Antibody Fv design against a ParE toxin

The target was ParE from Algoriphagus, the toxin of a parDE type II toxin-antitoxin system. Its site consisted mainly of helices, with an adjoining strand, and mixed hydrophobic side chains with many acidic ones. All structures and binding effects here, however believable, were computed and not measured.

Target sequence: MEFVWTYNASEEYIQILEYLEKKWSLRVANKFVQDVDEKLELLLTNYYTFQKVEEKKVQKFLINKHITLFYLVEGKKIVLLHFWNNSQDPNKLSL

Starting Fv: VH: QVQLQQSGAELVKPGASVKLSCKASGYENPMVTINWVRQRPEQGLEWIGWIRTMDGSTQYNEKFKGKATLTTDTSSSTAYMQLSRLTSEDSAVYFCARKDTPLQREYWGQGTLVTVSA VL: DIVMTQSPATLSVTPGDRVSLSCRASQSIDGGLHWYQQKSHESPRLLIKYAKILASGIPSRFSGSGSGSDFTLSINSVEPEDVGVYYCQNYNYRTQTFGAGTKLELK

HC and LC mark the antibody's heavy and light chains, each numbered sequentially; residues without either label belong to the target. Each variant was compared with the baseline, the best design up to that point.

1. HC Y27E, HC P102Q and LC Y93H came first. HC Tyr27 had grazed Glu2 and Phe3, HC Pro102 had rested on Trp5, Val36 and Asp37, and LC Tyr93 had contacted Leu17, Glu21, Leu26, Ala29 and Asn30. The variant was predicted to bind more weakly. Despite new hydrogen bonds, HC Glu27 sat near the like-charged Glu2 and HC Leu103 lost its packing, either of which may have contributed.

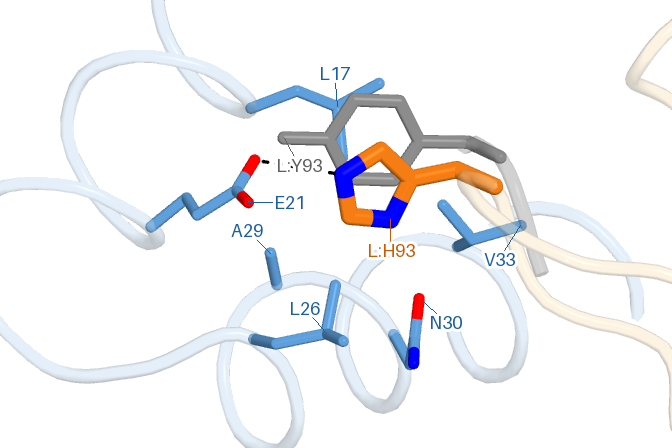
LC Y93H near Glu21, Leu26 and Asn30, with the old side chain gray, the new one orange and target residues blue. Dashes in these pictures mark polar contacts in a single prediction; the text follows the consensus of the predictions, so the two can differ.

2. HC P102L accompanied LC Y50W, Y93R and R94N. Besides the proline and tyrosine contacts above, LC Tyr50 had hydrogen-bonded to Asp37 and LC Arg94 had paired with Glu21. The set was computed to be strongly unfavorable. No reliable pose emerged, so the cause remained unclear.

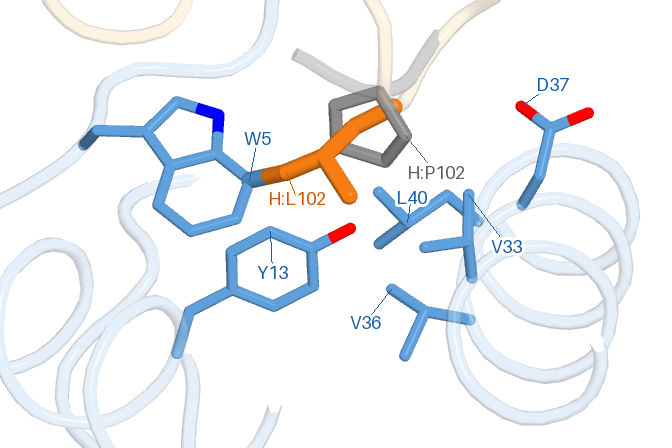
HC P102L beside Trp5, Val36 and Asp37.

3. HC M31Q, HC L103N and LC Y93N put amides in place of residues lying against Trp5 and Ile14, Leu40, and Leu26, respectively. They were predicted to destabilize the complex greatly. The binding geometry was uncertain, but removing so much hydrophobic surface was a plausible cause.

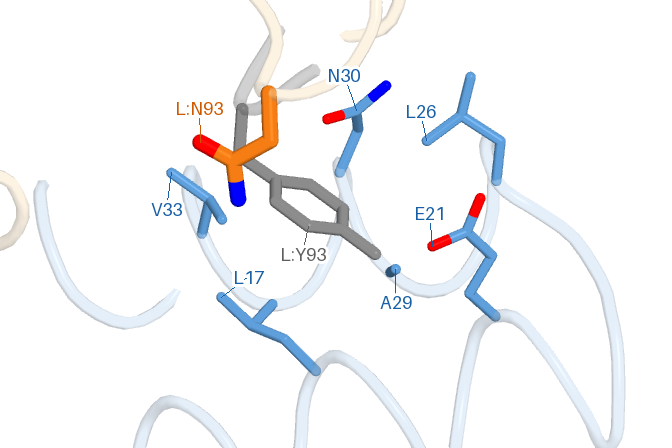
LC Y93N overlaid near Leu17, Glu21 and Leu26.

4. HC L103E was combined with LC G31D and K49E. The leucine had contacted Asp37, Leu40 and Glu41, the glycine had brushed Gln34, and the lysine had formed a salt bridge with Glu41. Much weaker binding was predicted, without a dependable pose. The added carboxylates probably repelled this acidic helix.

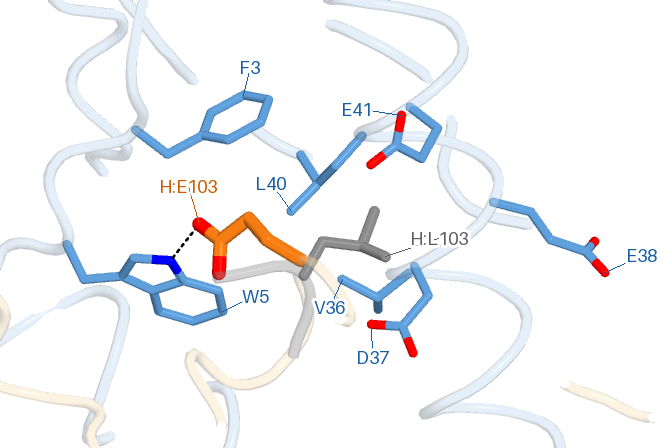
HC L103E beside Asp37, Leu40 and Glu41.

5. HC Y27W and L103I replaced the marginal tyrosine near Glu2 and the leucine against Leu40. Predicted binding was about unchanged. The tryptophan found no lasting partner and the isoleucine only skimmed Asp37, suggesting that the leucine's particular packing was dispensable.

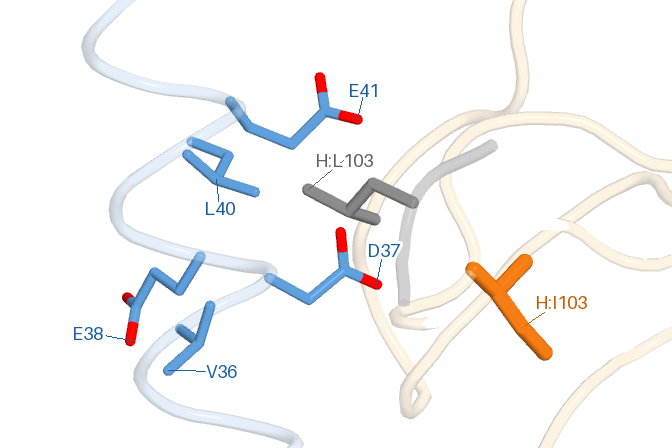
HC L103I near Asp37 and Leu40.

6. LC D30E, G31R and N92S altered residues that had paired with Arg27, grazed Gln34 and touched Asn30, respectively. The combination was computed to be neutral. LC Glu30 kept the salt bridge, LC Arg31 added one to Glu38, and LC Ser92 hydrogen-bonded to Asn30. Lost packing by HC Leu103 may have offset these gains.

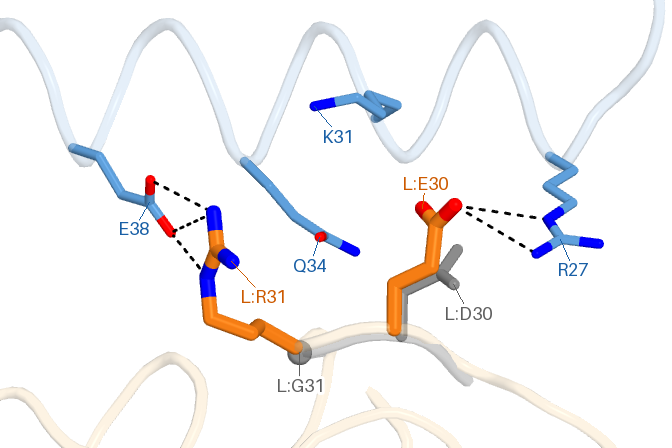
LC G31R and D30E with Arg27, Gln34 and Glu38.

7. HC Y27F and LC Y93F removed two hydroxyls, from the tyrosine near Glu2 and the one hydrogen-bonded to Glu21. Little change in binding was predicted. LC Phe93 still lay against Leu17 and Leu26, so the ring seemed to matter more than its hydroxyl.

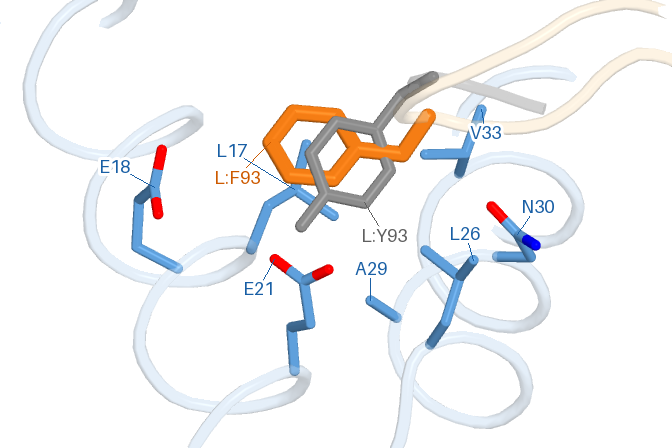
LC Y93F among Leu17, Glu18, Glu21 and Leu26.

8. HC N29I joined LC N92D and Y93K. The asparagines had grazed Trp5 and contacted Asn30, respectively, while the tyrosine had covered Leu17 and Leu26. This variant was predicted to bind far more weakly and could not be placed reliably. A charge may have suited those leucines poorly, though that mutation was not isolated.

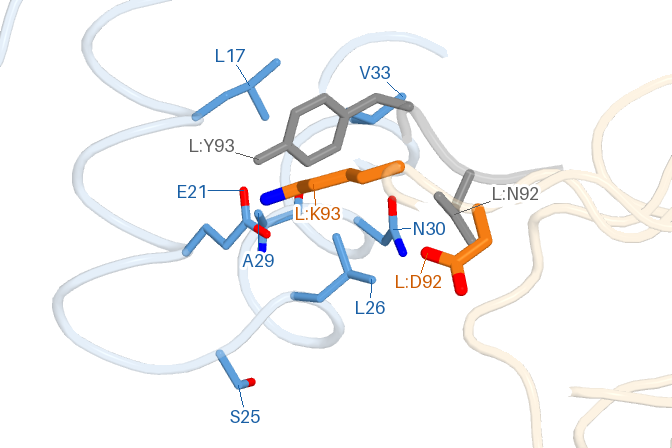
LC Y93K and N92D overlaid near Leu26 and Asn30.

9. HC Y27I and P102S replaced the tyrosine near Glu2 and the proline on Trp5, Val36 and Asp37. Computed binding stayed roughly level. The serine touched Phe3 instead, and HC Leu103 lost its packing. The contacts did not explain this tolerance.

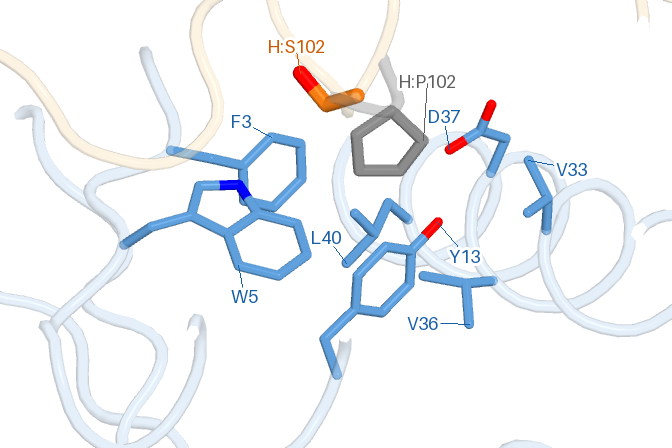
HC P102S near Phe3, Trp5 and Val36.

10. HC R52I, P102M and L103K changed an arginine resting on Ile14 and the two CDR-H3 residues spanning Trp5 to Glu41. A large destabilization of the complex was predicted, with no trustworthy pose. Longer side chains may have crowded the loop, but the arginine's loss could also have mattered.

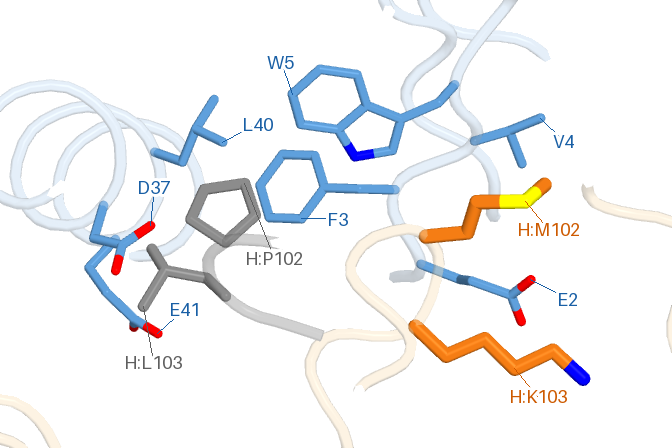
HC P102M and L103K overlaid near Trp5, Asp37 and Leu40.

11. HC Q104R and LC I53R replaced two residues without steady target contacts. The pair was predicted to stabilize the complex and became the baseline. HC Arg104 paired with Glu41, lay against Phe3 and Leu44, and hydrogen-bonded to the Met1 backbone, while LC Arg53 paired with Asp37. Complementing the acidic helix probably outweighed some lost CDR-H3 packing.

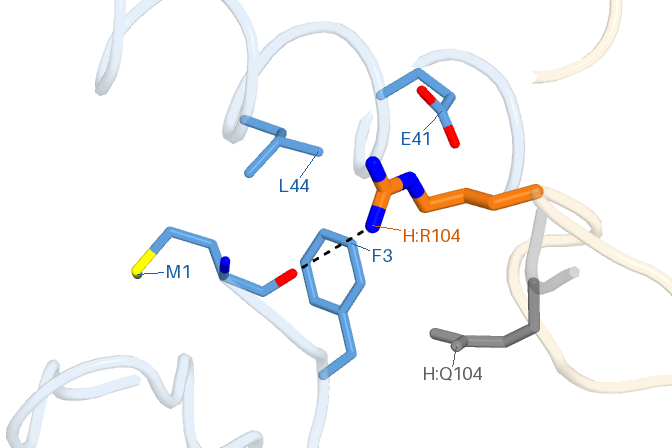
HC Q104R with Met1, Phe3, Glu41 and Leu44.

12. HC P30F, HC R52Y and LC Y93D were tried next. The proline had touched Trp5 and Ser10, the arginine Ile14, and the tyrosine Leu17, Leu26 and Val33. The outcome was computed to be highly unfavorable, and the pose was unresolved. An aspartate facing hydrophobic residues near Glu21 was one possible liability.

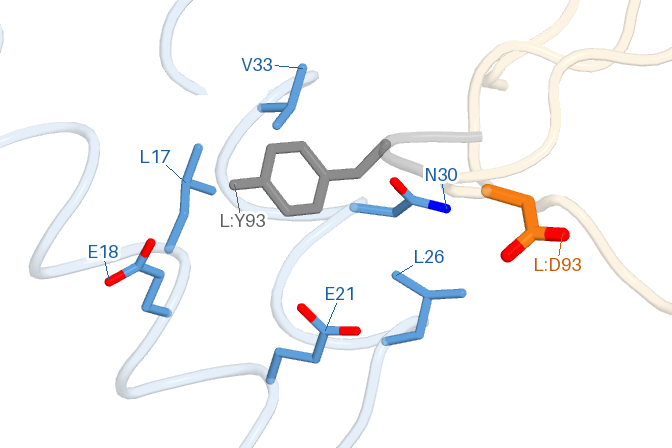
LC Y93D overlaid near Leu17, Glu21 and Leu26.

13. HC M54F and T101M were combined with LC G31S. The methionine had contacted Tyr7, Ser10 and Glu11, the threonine Trp5, and the glycine, faintly, Gln34. This variant was predicted to bind more tightly and was carried forward. HC Phe54 additionally reached Ile14, and HC Met101 reached Val36 and Asp37 while keeping the backbone hydrogen bond to Trp5. Broader hydrophobic coverage was the likely benefit, as LC Ser31 still only grazed Gln34.

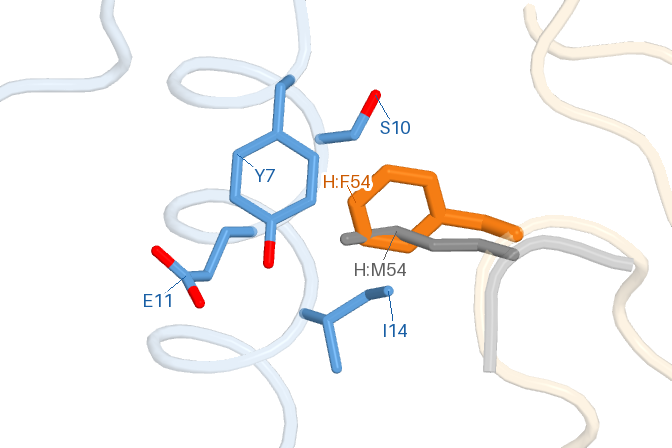
HC M54F against Tyr7, Ser10, Glu11 and Ile14.

14. HC M31T and R52Y replaced the methionine spanning Trp5, Ser10, Tyr13 and Ile14 and the arginine on Ile14. Together they were predicted to destabilize the complex. The threonine retained only Trp5 and the tyrosine held no stable contact, so uncovering this helix face probably accounted for the loss.

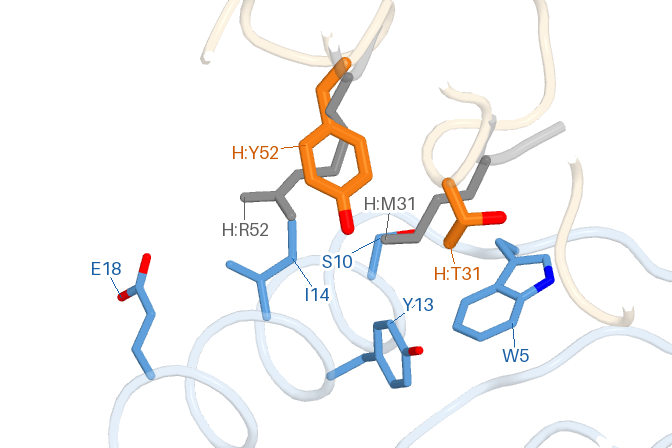
HC M31T and R52Y near Trp5, Tyr13 and Ile14.

15. LC D30E and R53A altered the salt-bridge partners of Arg27 and Asp37. No appreciable change in binding was predicted. The glutamate kept its pairing, whereas the alanine lost contact. A new salt bridge between HC Arg52 and Glu18 may have compensated, but LC Arg53 did not appear essential.

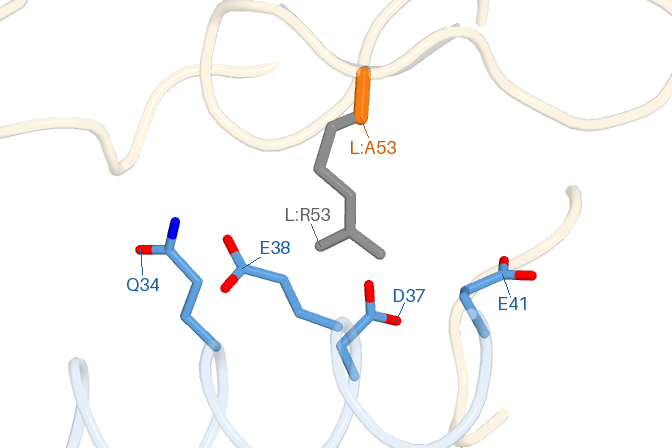
LC R53A near Asp37 and Glu38.

16. HC D55I, P102I and R104Y changed an aspartate grazing Ile14, the proline now against Phe3, Asp37 and Leu40, and the arginine paired with Glu41. Binding was predicted to be much weaker. HC Ile102 touched only Trp5, the Glu41 salt bridge disappeared, and HC Met101 lost its backbone hydrogen bond. HC Phe54 also lost contacts, suggesting that an altered CDR-H3 had shifted the wider interface.

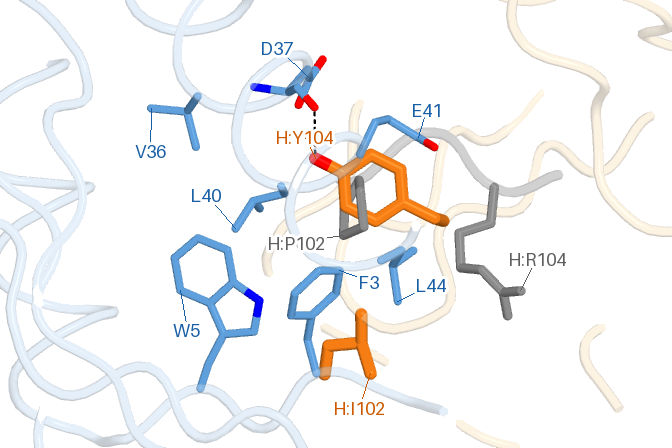
HC P102I and R104Y near Phe3, Trp5, Glu41 and Leu44.

17. HC S57A and R104N accompanied LC R94Y and T95P. The arginines had paired with Glu41 and Glu21, respectively; the serine and threonine had no steady partners. The set was computed to be favorable and became the baseline. HC Asn104 hydrogen-bonded to Asp37, LC Tyr94 rested on Leu26, HC Tyr27 bonded to the Phe3 backbone, and HC Arg52 paired with Glu18. With two salt bridges gone, the contacts explained the gain only partly; the proline may have stiffened CDR-L3.

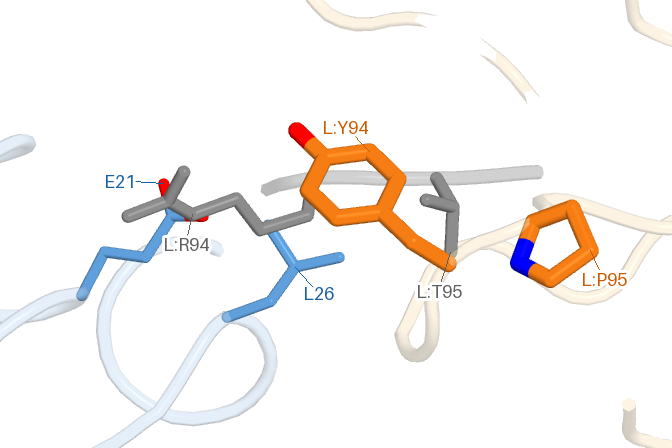
LC R94Y and T95P near Glu21 and Leu26.

18. HC R52E and P102Y were combined with LC K49G and R53S. The three basic residues had paired with Glu18, Asp37 and Glu38, respectively, and the proline had nestled against Phe3, Trp5 and Leu40. The variant was predicted to destabilize the complex severely and had no credible pose. Lost charge complementarity and crowding by the tyrosine were both plausible causes.

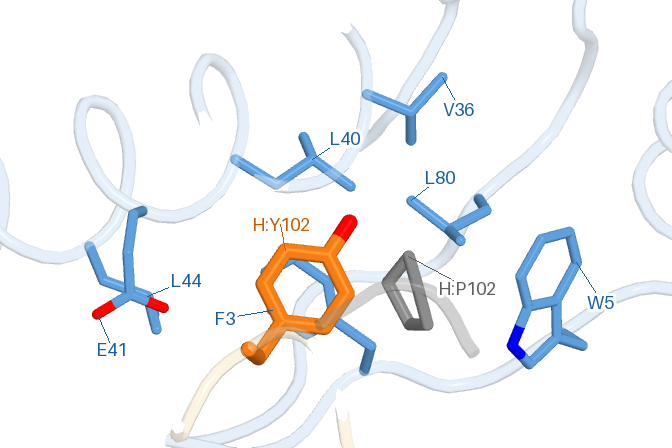
HC P102Y overlaid near Phe3, Trp5 and Leu40.

Variant 17 was the best overall, with a confidently modelled interface and much tighter predicted binding than the start. It carried HC M54F, S57A, T101M and Q104N, plus LC G31S, I53R, R94Y and T95P.

Final Fv: VH: QVQLQQSGAELVKPGASVKLSCKASGYENPMVTINWVRQRPEQGLEWIGWIRTFDGATQYNEKFKGKATLTTDTSSSTAYMQLSRLTSEDSAVYFCARKDMPLNREYWGQGTLVTVSA VL: DIVMTQSPATLSVTPGDRVSLSCRASQSIDSGLHWYQQKSHESPRLLIKYAKRLASGIPSRFSGSGSGSDFTLSINSVEPEDVGVYYCQNYNYYPQTFGAGTKLELK

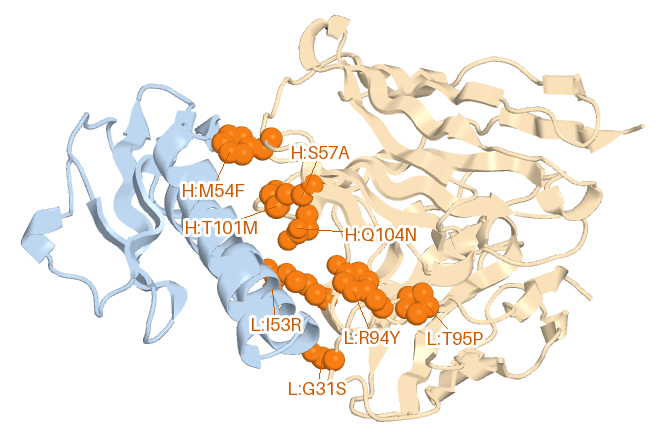
The final complex, with the target pale blue, the binder pale orange and side chains differing from the start as orange spheres.

The predictions favored hydrophobic coverage from Trp5 to Ile14, supplied by HC Met31, Phe54 and Met101, with a backbone hydrogen bond from the last to Trp5. HC Pro102 and Leu103 covered Phe3 and Leu40. Serine at the former or isoleucine at the latter was tolerated, whereas every variant enlarging HC Pro102 fared worse.

Acidic target residues were best met by basic or hydrogen-bonding groups: HC Arg52 at Glu18, LC Lys49, LC Tyr50 and HC Asn104 at Asp37, and LC Arg53 at Glu38. Arg27 accepted either acid at LC position 30. Aromatics were favored at LC positions 93 and 94, near Leu26, although only the latter made a clear contact in the final model.

The predictions argued against added carboxylates facing acidic patches, small polar or charged replacements for LC Tyr93, and giving up HC Met31 or Arg52. Because mutations always came in groups, these single-position preferences remained inferences.